# A nanobody on the surface of an archaeal isoaspartate methyltransferase

## The target and its site

The target is a protein-L-isoaspartate O-methyltransferase family protein from Candidatus Nanohaloarchaeota archaeon SVXNc, and the sequence used here may be one domain of it. The binder is a nanobody, a single antibody domain that meets its target mainly through three loops, CDR1, CDR2 and CDR3. Residues are numbered sequentially along each chain as shown, not by an antibody scheme.

Target sequence: MDSNRELVKYLERTGWLTTDRVKKAFLRTDRKAFVPAESRDIAYVDKPVYLSDGSTISAPHIVARITELAEIRPGLSVLEIGSGSGYQLKILSFLAGEVTGIEPVKDLVETSRRNLRDRENIEVVVGKAPGDVKEVYDRIIVSYGISVDDWDVLKEKLSEGGVMVGAVESNGEQRLRKYRNGKEEIFERVRFVRSR

Starting nanobody sequence: QVQLQESGGGVVGPGGSLRLACAFSGRIEDNQRIAWFRQTPGEERDFVAAIRWNRNLKSYGDFVEGRFTITRDNAKNTVNLQMNFLKPEDTADYYCAAAGPHMSGNEYDYWGQGTQVTVSS

Predicted starting complex, target first:
């Protein structure tokens, strides 16, 4: 795939993008702008891309899957934990009211702020979840492999009726989970970078 | 307790502009979210725009992009909505609303009585 438009068509044809609203947010977010310069030739390959210090940008189909599962509506507050270079943050900014990214790697926070300067509804902070999550959010997206214990703590940071989506580590494997109102749905196996 | 009063509604032709104001009586908390919604009869309220008082974070509903601007005026204790390039489908009752500092985007405790905007074709 040689363009962001071709990547989005692929994601739609393969069933990862299922709503027009989310598709439009992906079209408006050029993935190449969020990969390191040395990796731009693989920006539109449906695989993770290395950033630095063990961090990656998730594969496009995983970003699409999580975004669709999160059920984001205008006016909502959204937190992304492990926000990296800001790729998913920019997608979320076209869908939500306000978007917050928490990222432990200071250099990635600085990079993401530069990548996101054209948006008025994004804030990125240096921090680690769950301890540095100070506010309540309507949507929480966890973009790294999280323990069951930390996942359970984050439920307390959801507003009433809020949705949380992330890769939860249990019994030596990671699966994508969606939490709402005491109910959990567990989906396919995934491989996210774990928090150190 | 906060009381909200909208003003600035009226009748305008397509492509025209209006400036709505939401005046507050009472204390506004630093982290309070202030929003504009609109509603046509028989429909649910649509999110128009929001601003967070302490951070100047601004957001807009999908249908608004590029045409409306939300601003805060500390001196007048108002939140304003500048509406440009108005279309007939922008005809609605416009409400301002206020949420507490920890409330979600779906929870607004304080509402104004609304101001009518009519864009005649």

The nanobody sits on a surface built largely from loops and strand residues of the target. Much of it is acidic: Glu98, Glu120, Glu123, Glu135 and Asp138 all lie in this region. Between them are small or greasy patches, including Pro74, Gly75, Leu76 and Ile122. All structures and rankings below come from computational prediction; nobody has measured this binding.

In the starting model, the binder answers that acidity with arginines. Arg33 in CDR1 and Arg52 in CDR2 both form salt bridges, pairings of opposite charges, with target Glu98, while Arg55 in CDR2 pairs with target Glu123. The charges are reversed at the edge, where binder Asp62 pairs with target Arg21. Framework Phe47 rests against target Pro74 and Gly75, Ser59 hydrogen-bonds to the backbone of target Gly97, and CDR3 reaches target Leu76 and Asp138.

## CDR2 and the middle of CDR3

The first mutation is K58S, in CDR2. In the starting design, Lys58 forms a backbone-to-backbone hydrogen bond with target Glu120, and its side chain brings a positive charge to an acidic neighborhood. Serine is shorter, polar and uncharged. The mutant is predicted to impair binding, so the starting design remains the current lead. The model gives no dependable placement for Ser58. Losing a positive charge near Glu120 may contribute, although the contact seen before runs through the backbone.

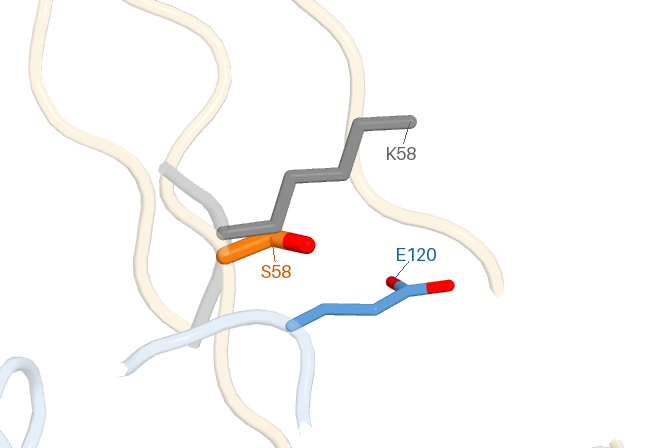
Close-up of K58S, with the old side chain gray, the new one orange and target Glu120 blue. Here and below, any dashes link polar atoms that lie close in one sampled model; the discussion ignores those that don't recur across predictions.

Next door is L57S. Leu57 makes only light contact with target Glu98, Glu120, Ile122 and Glu123, and serine replaces its greasy side chain with a small polar one. Computed binding goes down, and the lead is unchanged. Ser57 has no reliably modelled position, but the loss of nonpolar surface is a plausible reason.

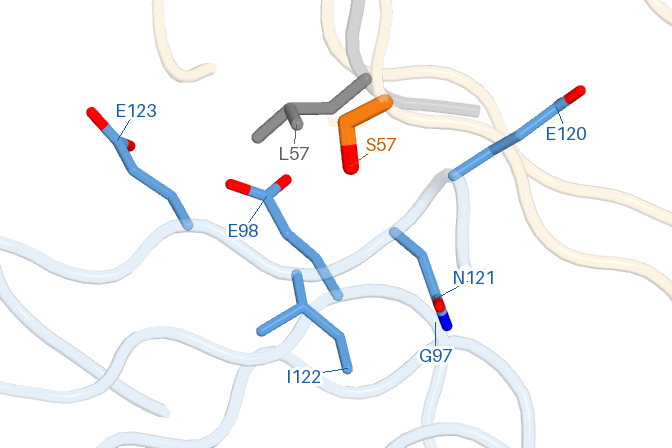
Close-up of L57S, with target Gly97, Glu98, Glu120, Asn121, Ile122 and Glu123.

H102R moves to CDR3. His102 lightly brushes target Val136, and arginine offers a longer, positively charged side chain at the same place. The mutant ranks about level with the current lead and is not carried forward. Arg102 keeps the same slight contact with Val136, while Ser59, elsewhere in the binder, now rests against target Asn121. With so little changed at position 102 itself, a near-tie is unsurprising.

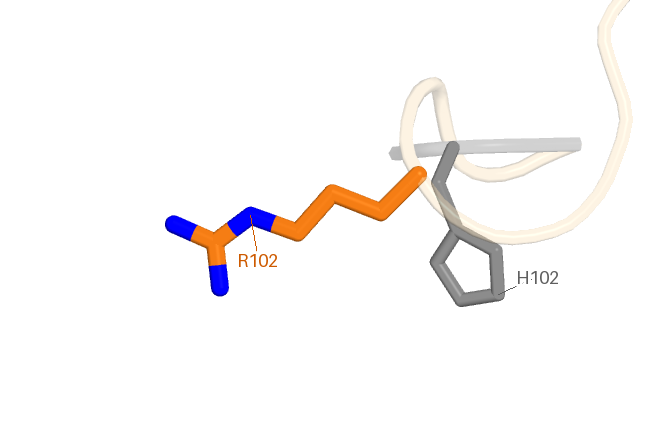
Close-up of H102R, where no target residue is close enough to be drawn.

Two positions along, Ser104 hydrogen-bonds to target Asp138. S104Q keeps a polar, uncharged side chain but makes it considerably longer. This mutant ranks lower than the current lead, which stays in place. No trustworthy contact can be read for Gln104; its extra size may be hard to fit where serine sits.

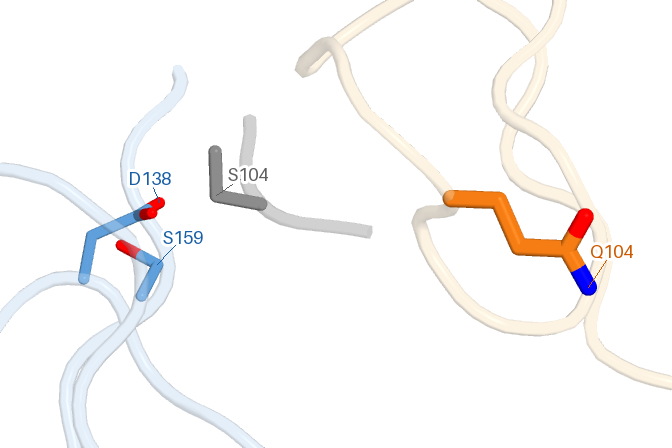
Close-up of S104Q, laid onto the earlier design's pose, with target Asp138 and Ser159.

K58L returns to the CDR2 lysine and its backbone hydrogen bond with target Glu120. Leucine is greasy and carries no charge, a different kind of replacement from serine. Binding is again predicted to be impaired, and the lead does not change. Leu58 has no confidently modelled contact. Serine and leucine have little in common except that neither has lysine's positive charge, which makes that charge the likelier factor.

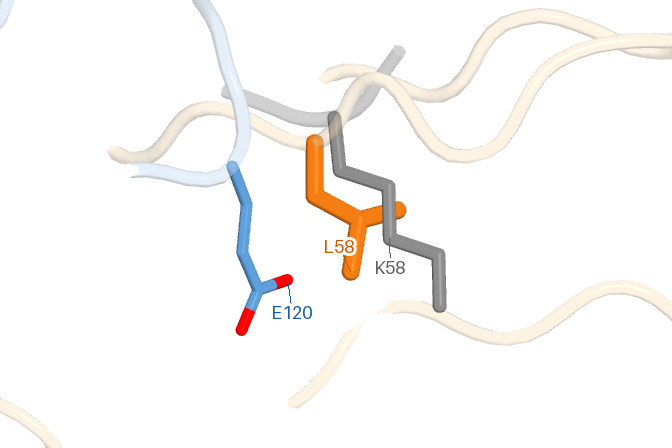
Close-up of K58L, with target Glu120.

L57N tests the neighboring leucine once more, the one lying lightly against target Glu98, Glu120, Ile122 and Glu123. Asparagine is closer to leucine in size than serine is, but it is polar. The mutant ranks below the current lead and is set aside. The model does not settle on a position for Asn57. Since similar size does not rescue the ranking, leucine's nonpolar character probably matters here.

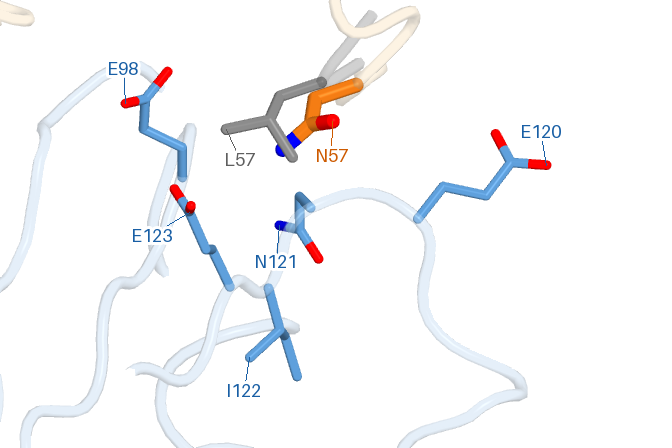
Close-up of L57N, with target Glu98, Glu120, Asn121, Ile122 and Glu123.

## The arginines at Glu98

R33Y changes the CDR1 arginine that forms a salt bridge with target Glu98. Tyrosine is large and aromatic and can still hydrogen-bond, but it is uncharged. Computed binding goes down, leaving the lead as it was. Tyr33 has no dependable contact in the model. The simplest inference is that an aromatic ring does not make up for the lost charge pairing.

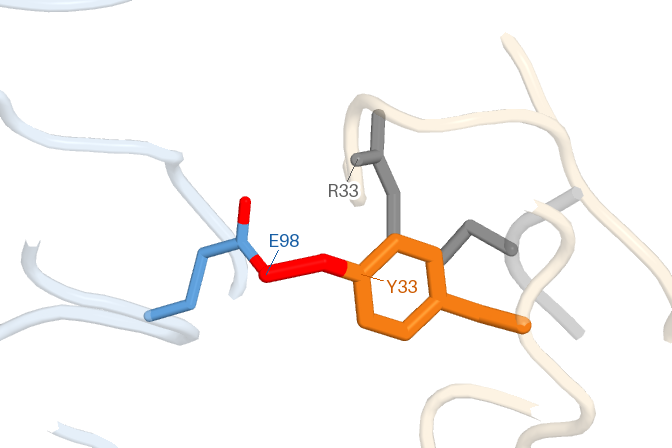
Close-up of R33Y, with target Glu98.

R52Y makes the same exchange in CDR2, where Arg52 also forms a salt bridge with target Glu98. This mutant, too, is predicted to impair binding, and the current lead is retained. No clear arrangement emerges for Tyr52. As before, a neutral side chain cannot form the salt bridge that arginine offers this acidic residue.

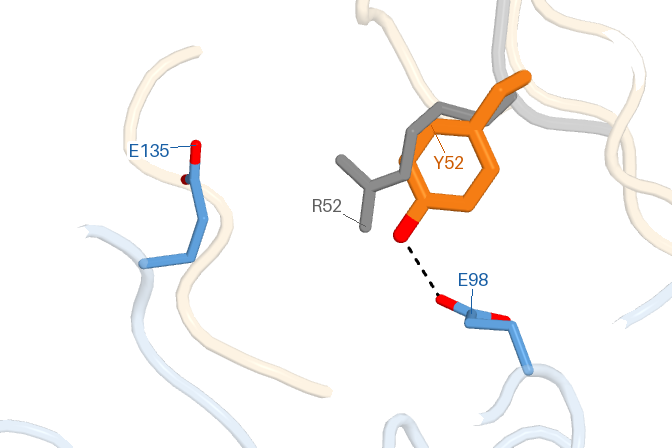
Close-up of R52Y, with target Glu98 and Glu135.

R33H goes back to CDR1 and the Arg33 salt bridge with target Glu98. Histidine is a halfway case: it is polar and aromatic, and it can carry a positive charge, but near neutral pH it often does not. The mutant ranks lower than the lead and is not kept. His33 cannot be placed with confidence, and its shorter reach and less dependable charge may both count against it.

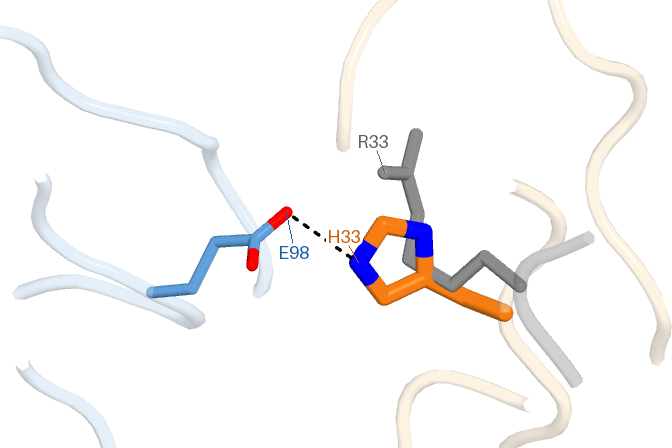
Close-up of R33H, with target Glu98.

## Along the CDR3 loop

S104Y puts a bulky aromatic residue where Ser104 hydrogen-bonds to target Asp138. Tyrosine keeps a hydroxyl group, so it could in principle still make a polar contact. Computed binding nevertheless goes down, and the lead stands. The model offers no reliable contact for Tyr104. Glutamine and tyrosine differ in chemistry but are both much larger than serine, so size is the reason that fits both.

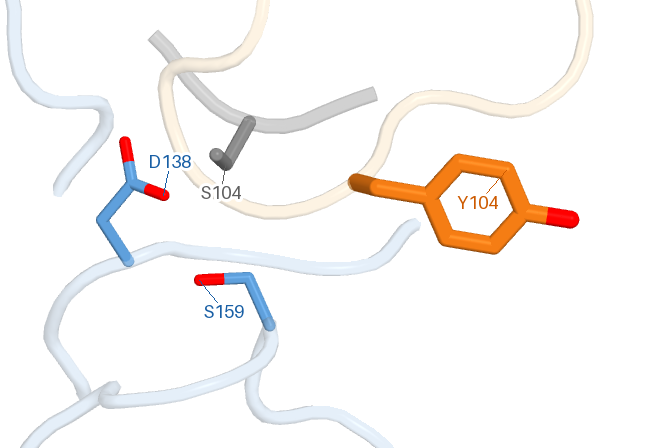
Close-up of S104Y, laid onto the earlier design's pose, with target Asp138 and Ser159.

E107R reverses a charge near the end of CDR3. Glu107 lies close to target Glu160, placing two negative charges near each other, and arginine makes the binder's side positive. The predicted gain is large: this mutant ranks far above the design it came from and becomes the current lead. Arg107 itself holds no steady contact with the target, but neighboring Gly105 gains a backbone-to-backbone hydrogen bond with target Val136. Relief of the repulsion between like charges is the likely reason.

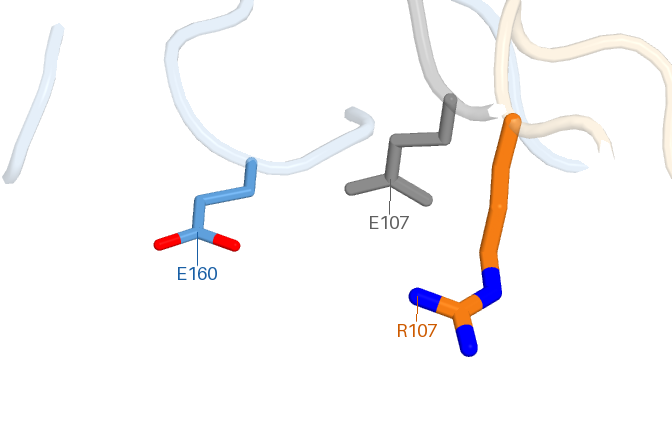
Close-up of E107R, with target Glu160.

G105L, built on this new lead, alters the glycine that has just gained the backbone hydrogen bond with target Val136. Leucine adds a sizeable greasy side chain where there was none. The mutant is predicted to impair binding, and E107R remains the lead. Leu105 makes only faint contact with target Ser77 and Asp138, and the hydrogen bond to Val136 is not retained. Asn31 in CDR1 does gain a hydrogen bond to target Glu135, evidently without compensating. The added bulk may keep the loop from lying as it did.

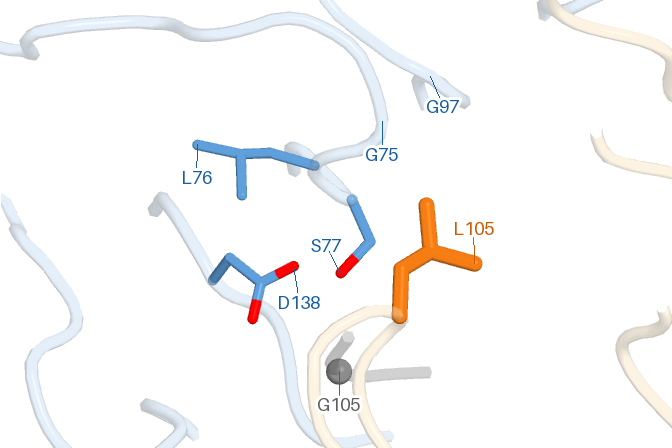
Close-up of G105L, with the old binder laid onto the new pose and target Gly75, Leu76, Ser77, Gly97 and Asp138.

H102S revisits a position where, in the current lead, histidine has no lasting contact with the target. Serine is smaller and never charged. Here computed binding goes up, by a plain margin, and E107R + H102S becomes the current lead. Ser102 has no steady target contact either, so the contacts do not explain the improvement.

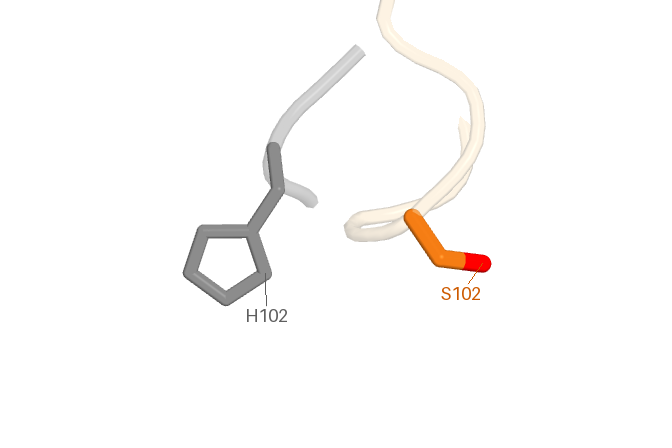
Close-up of H102S, with the old binder laid onto the new pose and no target residue close enough to be drawn.

G100D adds a negatively charged side chain earlier in CDR3, at a glycine that does not hold any steady contact with the target. The mutant ranks far lower, and the lead is unchanged. Asp100 makes no lasting contact of its own, yet Asn106 loses both its hydrogen bond to the backbone of target Gly75 and its contact with target Leu76. A new negative charge facing a largely acidic surface is a reasonable suspect.

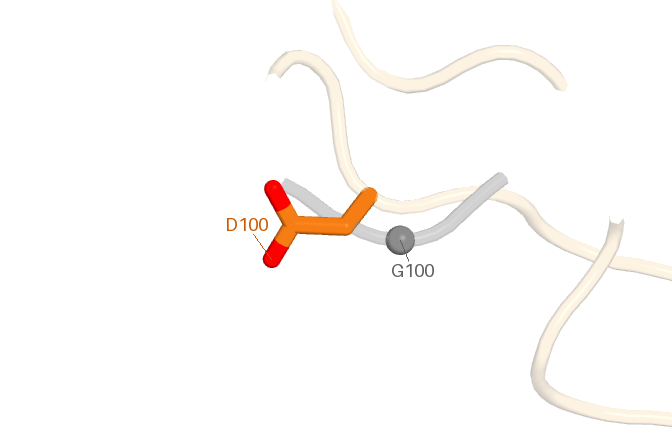
Close-up of G100D, where no target residue is close enough to be drawn.

N106R replaces that same asparagine, whose side chain hydrogen-bonds to the backbone of Gly75 and rests against Leu76. Arginine is longer and brings a positive charge toward the target's acids. Binding is predicted to be much worse, and the lead stays. Yet the modelled contacts look rich: Arg106 forms salt bridges with target Glu98 and Glu135, hydrogen-bonds to Ser77 and lies against Ser77 and Asp138. These contacts do not explain the drop, though the asparagine's contacts with Gly75 and Leu76 are gone.

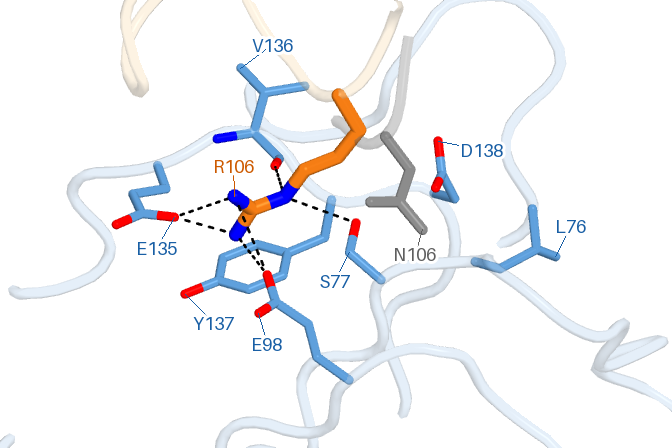
Close-up of N106R, with target Leu76, Ser77, Glu98, Glu135, Val136, Tyr137 and Asp138.

## Arg33 and Gly105

R33K is the gentlest change at the CDR1 position that forms a salt bridge with target Glu98, because lysine keeps the positive charge. Even so, the mutant ranks below the current lead and is not adopted. Lys33 lies against Glu98, but the model no longer shows a salt bridge. Ser104 gains a hydrogen bond to the backbone of target Val136, while Asn106 loses its own to the backbone of Gly75. Positive charge alone seems not to be enough here; arginine's larger charged group may suit Glu98 better.

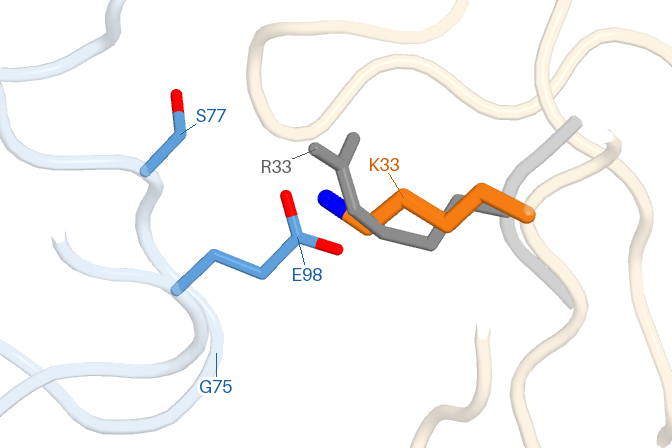
Close-up of R33K, with target Gly75, Ser77 and Glu98.

G105A adds the smallest possible side chain to Gly105, which in the current lead grazes target Ser77, Val136, Tyr137, Asp138 and Ser159. Computed binding goes down, so E107R + H102S is kept. Ala105 touches only Ser77 and Asp138, both lightly, and Asn106 again loses its contacts with Gly75 and Leu76. With leucine and alanine both ranking lower, it appears that even a little extra bulk is poorly tolerated at this glycine.

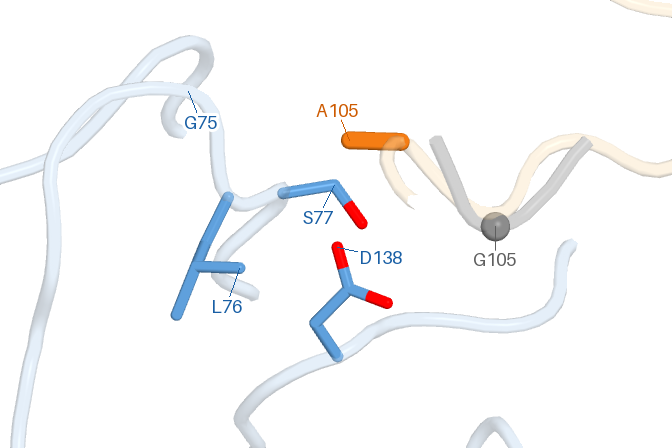
Close-up of G105A, with the old binder laid onto the new pose and target Gly75, Leu76, Ser77 and Asp138.

## The final design

The best design overall is E107R + H102S, which ranks far above the starting nanobody. Its interface is predicted with moderate confidence. Arg33 and Arg55 keep their salt bridges, Arg52 now pairs with both Glu98 and Glu135 of the target, and Leu57 rests against target Asn121. Asn106 holds the backbone of Gly75 and touches Leu76.

Final nanobody sequence: QVQLQESGGGVVGPGGSLRLACAFSGRIEDNQRIAWFRQTPGEERDFVAAIRWNRNLKSYGDFVEGRFTITRDNAKNTVNLQMNFLKPEDTADYYCAAAGPSMSGNRYDYWGQGTQVTVSS

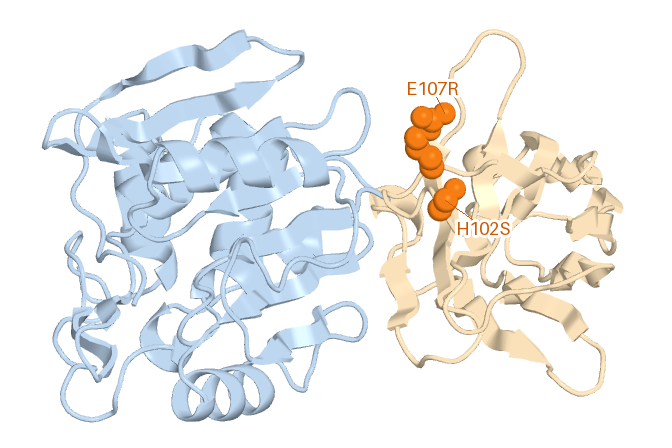
The whole final complex, with the target pale blue, the binder pale orange, and the side chains that differ from the start shown as orange spheres.

## What this target wants from a binder

The predictions favor a binder that meets this acidic surface with well-placed positive charge. Position 33 is the best-tested case: tyrosine, histidine and lysine all rank below arginine opposite target Glu98, so both the charge and the shape of the side chain appear to matter. Arginine is also preferred over tyrosine at position 52. Arg55, opposite Glu123, looks useful from its contacts but is untested, as are Phe47, Ser59 and Asp62.

In the rest of CDR2, position 57 favors a greasy leucine over polar serine or asparagine, and position 58 favors lysine over either an uncharged polar or a greasy residue.

CDR3 calls for restraint. Position 104 favors small serine over larger glutamine or tyrosine, and position 105 favors glycine over any side chain tried. Asn106 is preferred over arginine despite the salt bridges arginine appears to make, a reminder that more contacts, even charged ones, need not mean a better predicted binder. At position 102, serine improves the ranking and arginine leaves it about even, but the two were tried in different backgrounds and the cause is unclear.

Above all, the predictions advise against negative charge on the binder where the target is already acidic. Replacing Glu107 with arginine brings a large predicted gain, and adding aspartate at position 100 a large predicted loss. Whether a neutral residue at 107 would do as well remains open.